# Side-chain replacements in a minibinder against *Haemophilus ducreyi* NrdR

The binder covered a mostly helical surface near the C-terminus of the transcriptional repressor NrdR, where aliphatic and aromatic side chains lie among charged ones. All structures and binding outcomes described here were computed, and none rests on a measurement.

Target sequence: MRCPFCTAEETKVIDSRLAADGYQIRRRRECIGCKERFTTFESAELALPYIIKNNGNREPFDLNKLEVSLNRALEKRPVHADDVDNVISKIIFQLKALGEREVPSKSVGHLAMDGLKQLDKVAYIRFASVYLSFDDIEEFTKEIEKLRE

Starting binder, 87 residues: GRRRTRRIRRRTIRAMRRYGASPRDVREFRRVALRFERLGDEATILDLIPLFYRIRLKIEPGLTDDQQAEMQALADDLIDLLAELEQ

This is the structural model for those sequences.
């Protein structure tokens, strides 16, 4: 880690301990060059990733876009608002849990389809029709066959 | 009802032909769509939706964004017919 005082490229850890009920690691560091000491804190980064579109463009995750797509798929379906909120929360958690700075837009679509599949089959089909690829066609057909049963 | 289903069928076949779907695929879609138009049951719409999807995926790489949006609107119309049967 670079020294904040002299910009030397190396500092060494001279002490480490848990902090904030174990959610952080507090370290004392010493610059190899200027010998100044400073404290650092390490914690988990739980941030939403950026979305990589098929054309390579990068954009921040947009919760409003996800909500609009889900609400469209669920239009006039007999689904409680609490169940929709739970699907959204699960998608957000799964995106954060990946720990990636960037994910493909198809990954968001697949997470949404997984949530809708358990919630309402018609909504799943509506949503999948927007994000489906050849890789999903066999799963799509299997889900349609379950509706016959 | 039947008038709306017929309109969706005609629009879909017209788009499929315009966008390069094979004559064989168009004939198969038309056959299943006419069966659904006659019977109006869940079983035939459940045959029709995957068939539409397979044809769409074959032609989609050659479509502009506007043409893809048109195919999506047709998909929405077909799925809405299923949703109406399940009400």
């Amino acid at each position: 880690m670079r020294c904040p005082f002299c910009t030397a490229e190396e500092t060494k850890v001279i002490d480490s301990r848990l902090a904030a009920d174990g959610y952080q690691i507090r370290r004392r560091r010493e610059c190899i060059g200027c010998k100044e000491r400073f404290t650092t804190f390490e914690s988990a980064e739980l941030a939403l990733p950026y979305i990589i579109k098929n054309n390579g463009n990068r954009e921040p995750f947009d919760l409003n876009k996800l909500e609009v797509s889900l609400n469209r798929a669920l239009e006039k379906r007999p689904v409680h608002a609490d169940d929709v909120d739970n699907v959204i929360s699960k998608i957000i958690f799964q995106l954060k849990a990946l720990g990636e700075r960037e994910v493909p837009s198809k990954s968001v679509g697949h997470l949404a389809m997984d949530g809708l599949k358990q919630l309402d089959k018609v909504a799943y089909i509506r949503f999948a029709s927007v994000y489906l690829s050849f890789d999903d066609i066999e799963e799509f057909t299997k889900e349609i066959e379950k509706l016959r049963e | 009802g039947r008038r709306r289903t017929r309109r969706i069928r005609r629009r879909t076949i017209r788009a499929m032909r315009r966008y390069g779907a094979s004559p064989r695929d168009v004939r198969e879609f038309r056959r299943v769509a006419l069966r659904f138009e006659r019977l109006g049951d869940e079983a035939t719409i459940l045959d029709l939706i995957p068939l539409f999807y397979r044809i769409r995926l074959k032609i989609e790489p050659g479509l502009t964004d506007d043409q893809q949006a048109e195919m999506q609107a047709l998909a929405d119309d077909l799925i809405d017919l299923l949703a109406e049967l399940e009400q």

The binder met this surface with helices 3 and 4. Each mutant was made from, and compared with, the best design then available, termed the baseline. Residues numbered above 100 belong to the target; the others belong to the binder unless stated otherwise.

## Polar and peripheral contacts

R54Y replaced a helix 3 arginine that hydrogen-bonded to target Thr141. The predicted outcome for engagement of the target was a large loss. The mutant could not be placed reliably on NrdR. A rigid aromatic ring may be a poor substitute for the long, flexible polar reach of arginine.

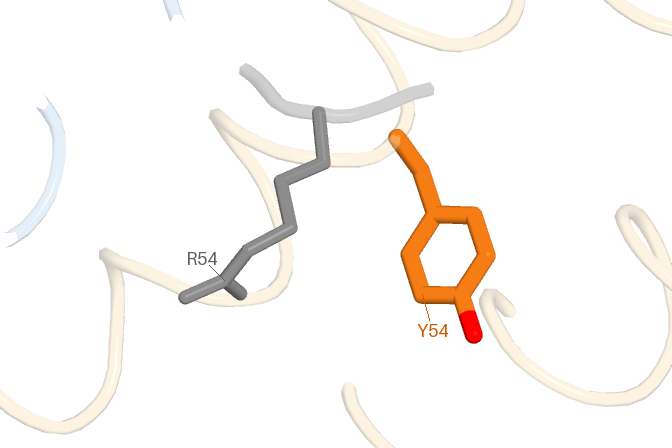
R54Y, with the old binder laid onto the new pose, the old side chain gray and the new one orange; target residues, blue in close-ups, are too distant to appear here. The close-ups each come from a single predicted structure, whose polar contacts are dashed; the discussion ignores those that don't recur across predictions.

A83M lengthened a helix 4 alanine that grazed target Arg77 and Val122. Owing to this replacement, the modelled complex weakened greatly. No dependable binding arrangement emerged, possibly because this part of the helix lay too close to the target to admit methionine.

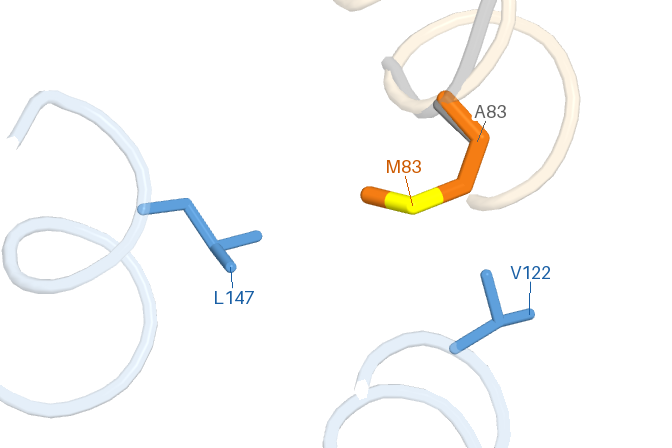
A83M with target Val122 and Leu147, the old binder superposed on the new pose.

D47Q neutralized a helix 3 aspartate that formed a salt bridge with target Arg148. Relative to the baseline, predicted binding deteriorated. Gln47 still rested against Arg148, but the charge pairing was gone, as was the backbone hydrogen bond from Ala43 to that arginine. The negative charge therefore appeared useful.

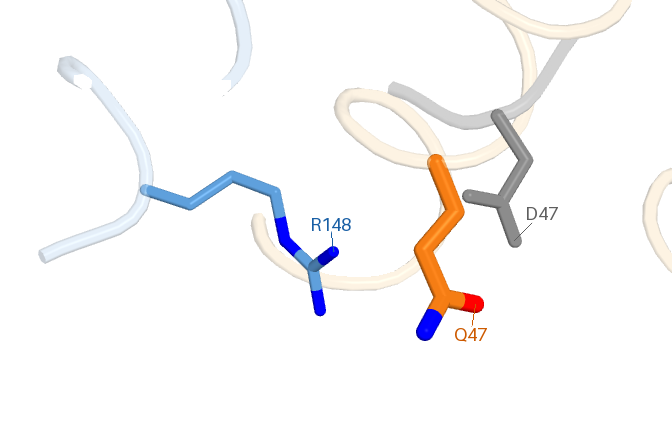
D47Q with target Arg148.

A43D introduced an acid at Ala43, the helix 3 residue with the backbone hydrogen bond to target Arg148. Computed affinity roughly matched the baseline, and the replacement was not kept. Asp43 retained that bond and added a salt bridge to Arg148, whose benefit may have been offset by the cost of desolvating the charges.

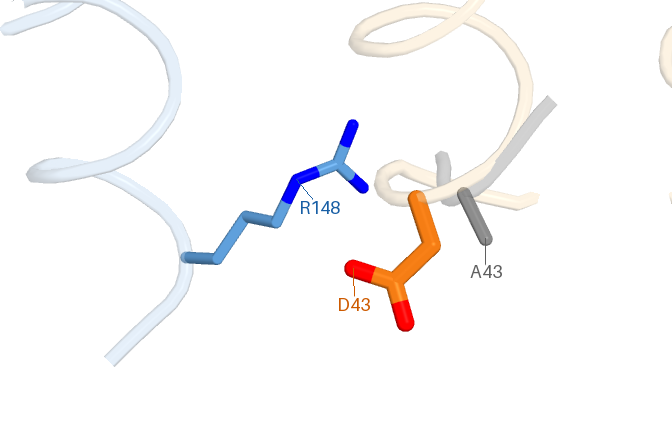
A43D with target Arg148.

## Helix 3, from the target loop to Arg148

R56S shortened a helix 3 arginine that made only marginal contact with target Ser129. According to the model, it likely diminished binding. Ser56 had no persistent partner, and neighbouring Leu57 lost its contacts with Ser133 and Phe134 in the target loop. The arginine may thus have helped to seat this stretch of helix.

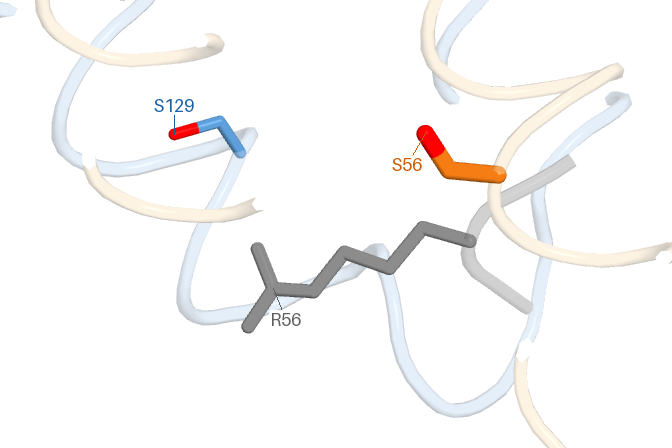
R56S with target Ser129.

A43Y put an aromatic ring at the alanine that had a backbone hydrogen bond with target Arg148. Interaction with the target was predicted to be essentially unaffected, and the baseline stood. Tyr43 only brushed Arg148, suggesting that the position had room for bulk but little surface to reward it.

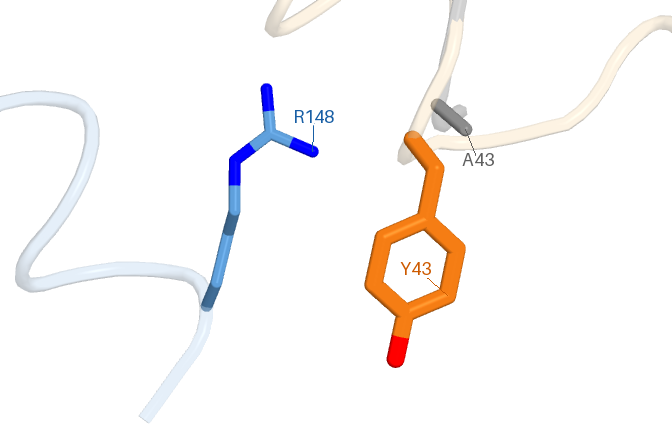
A43Y with target Arg148.

L57F enlarged a helix 3 leucine nestled against target Ser133, Phe134 and Ile137. The computed result was a severe loss of engagement. With no credible placement of the mutant, its contacts could not be assigned. The site may fit a branched aliphatic side chain more readily than a broad, flat ring.

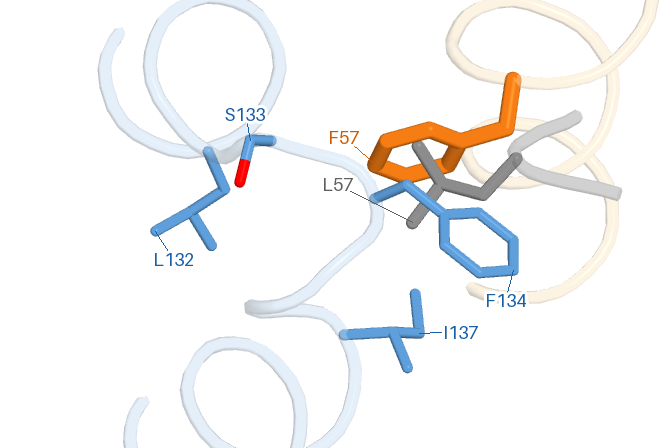
L57F with target Leu132, Ser133, Phe134 and Ile137.

A43E placed a longer acid at Ala43, again at the backbone hydrogen bond to target Arg148. With this replacement, the modelled complex probably weakened. Like aspartate, Glu43 kept the bond and formed a salt bridge with Arg148, so the contacts did not explain the difference. In neither mutant did the added ion pair bring a predicted gain.

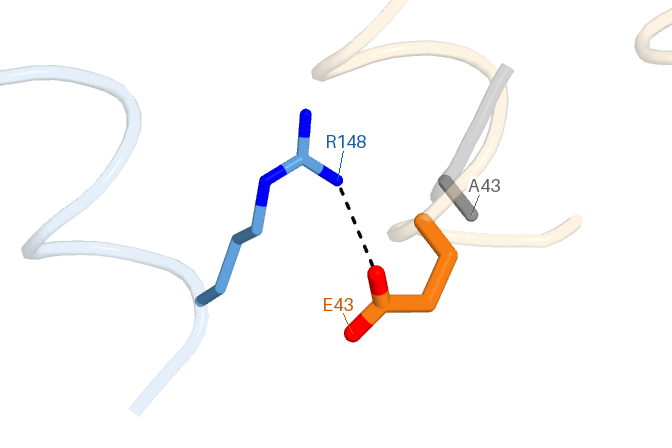
A43E with target Arg148.

## The nonpolar patch and its rim

L46Y, still on the starting design, replaced a helix 3 leucine lying against target Ile144 and Arg148. Predicted binding improved, and this mutant became the baseline. Tyr46 kept those partners and also reached Leu147, while Ile49, Pro50 and Leu82 gained contacts. The larger ring presumably covered more of the nonpolar face of the target's last helix.

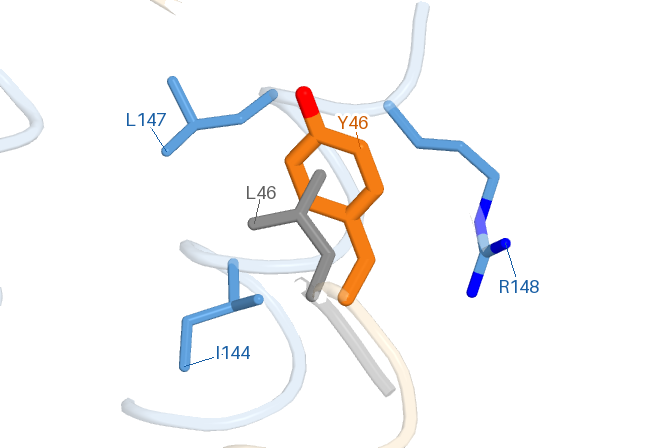
L46Y with target Ile144, Leu147 and Arg148.

Y53L exchanged a helix 3 tyrosine, which in this baseline touched target Ser129, Leu132 and Phe140, for leucine. Computed affinity increased greatly, and the replacement was carried forward with L46Y. Leu53 kept Ser129 and Phe140 as partners. Elsewhere, Tyr46 gained a hydrogen bond to Lys121, Pro50 reached Phe140 and Asp76 paired with Arg126, although Ile49 lost its packing. The smaller side chain may have let both helices settle more favourably.

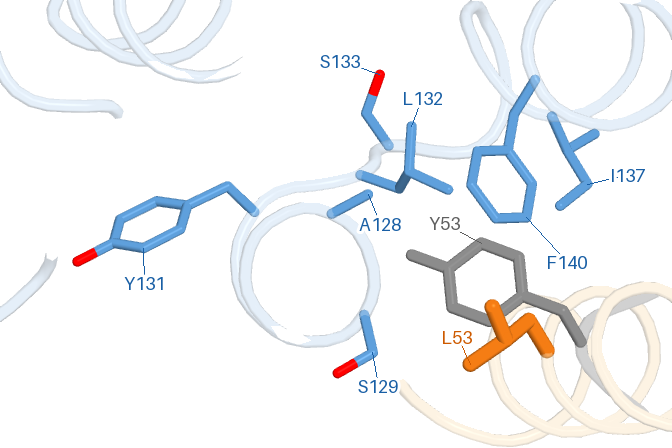
Y53L with nearby target residues, including Ser129, Leu132, Ile137 and Phe140.

E86W replaced a helix 4 glutamate that lay against target Lys121 and formed a salt bridge with it. The model indicated that this likely reduced binding. Trp86 instead contacted Ile125, Ile144 and Arg148, with a backbone hydrogen bond to the last, while Tyr46 lost its links to Lys121 and Leu147. The new packing apparently did not repay the lost ion pair and the disturbance around Tyr46.

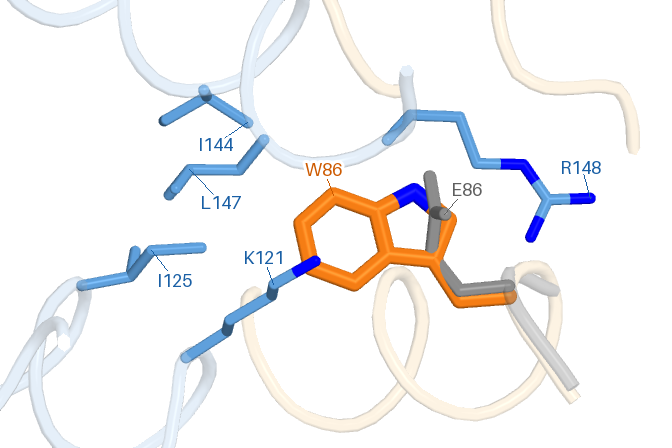
E86W with target Lys121, Ile125, Ile144, Leu147 and Arg148, the old binder superposed on the new pose.

P50V replaced a proline within helix 3 that contacted target Phe140 and Ile144. Interaction was predicted to be slightly favoured, and the replacement joined the baseline. Val50 had the same partners, and Tyr46 lost contact with Leu147, so the contacts offered no clear explanation. Restoring the backbone amide hydrogen that proline lacks may have steadied the helix while preserving nonpolar bulk.

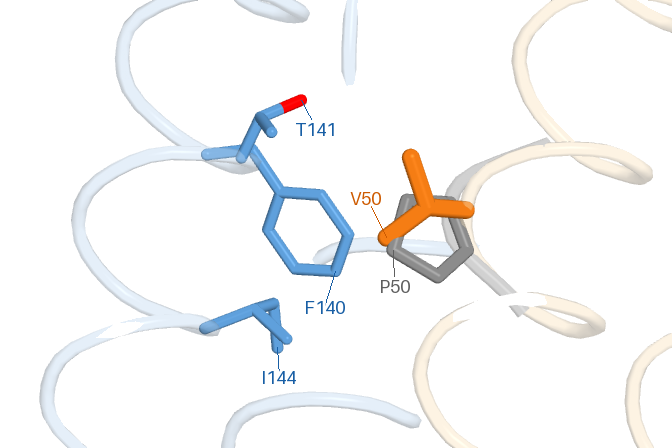
P50V with target Phe140, Thr141 and Ile144.

## The surfaces around target Arg126 and Phe140

I79Q put a polar amide in place of a helix 4 isoleucine that rested on target Ile125 and Arg126. The predicted effect on engagement was a large loss. No trustworthy complex was obtained, consistent with a need for nonpolar packing against Ile125 and the aliphatic stem of Arg126.

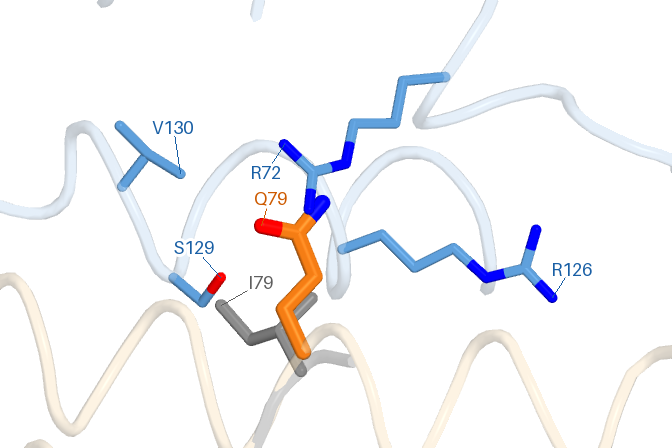
I79Q with target Arg72, Arg126, Ser129 and Val130, the old binder superposed on the new pose.

V50A trimmed the valine that touched target Phe140 and Ile144. As a result, the modelled complex weakened, and valine was retained. Ala50 reached only Phe140, and both the Arg54 salt bridge to Glu138 and the Leu57 contact with Ile137 disappeared. Because alanine is an excellent helix former, this suggested that the position needed side-chain volume, and that a regular helix alone was insufficient.

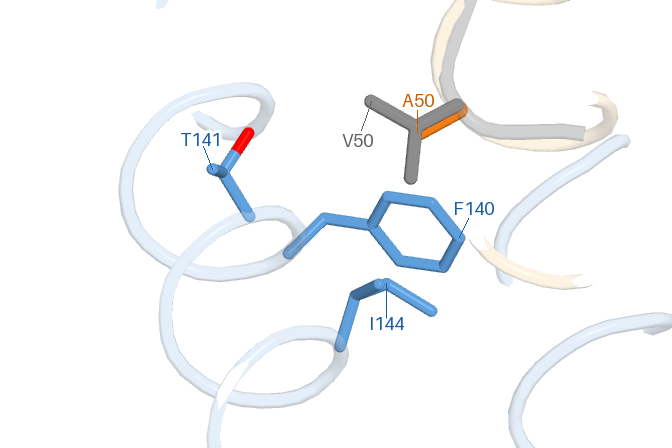
V50A with target Phe140, Thr141 and Ile144.

D80W replaced a helix 4 aspartate that formed a salt bridge with target Arg126. Against the baseline, predicted binding declined. Trp80 found no lasting contact, and Asp76 also lost its pairing with Arg126. That arginine seemed better served by neighbouring acids than by an aromatic ring.

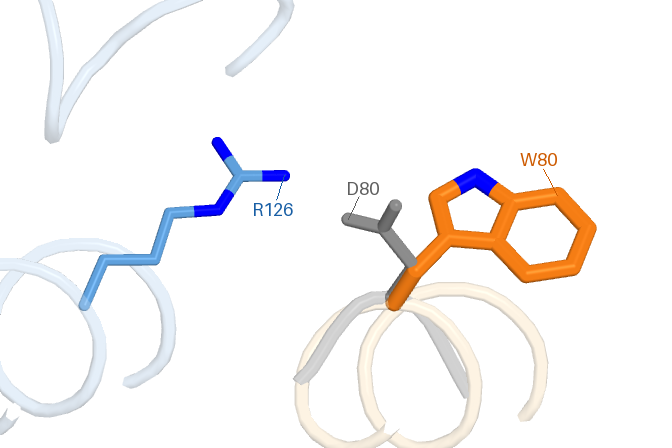
D80W with target Arg126.

## The interface as a whole

The best design was L46Y/P50V/Y53L, which had a confidently modelled interface and was predicted to bind far better than the starting binder.

Final sequence: GRRRTRRIRRRTIRAMRRYGASPRDVREFRRVALRFERLGDEATIYDLIVLFLRIRLKIEPGLTDDQQAEMQALADDLIDLLAELEQ

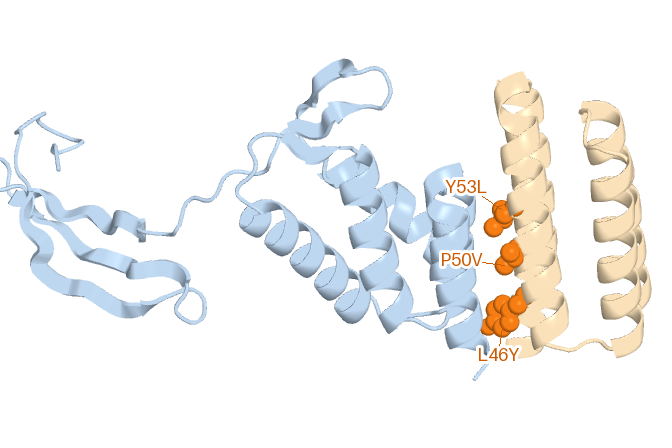
The final complex, with the target pale blue, the binder pale orange and side chains that differ from the start as orange spheres.

On helix 3, the predictions favoured closely sized packing residues: tyrosine at 46 against target Ile125, Ile144 and Arg148, valine at 50 and leucine at 53 against Phe140, and leucine at 57 against Phe134 and Ile137. On helix 4, they favoured isoleucine at 79 against Ile125 and a small alanine at 83 beside Val122. Around this core, they favoured polar partners, pairing Asp47 with target Arg148, Asp76 and Asp80 with Arg126, Glu86 with Lys121, Arg54 with Glu138 and Thr141, and Arg56 with the backbone of Ser129.

They argued against aromatic rings at 53 or 57, a long side chain at 83, a polar one at 79 and a very small one at 50. Giving up the charged residue at 47, 54, 56, 80 or 86 lowered predicted binding in each mutant tried, and added charge or bulk at 43 brought no predicted benefit.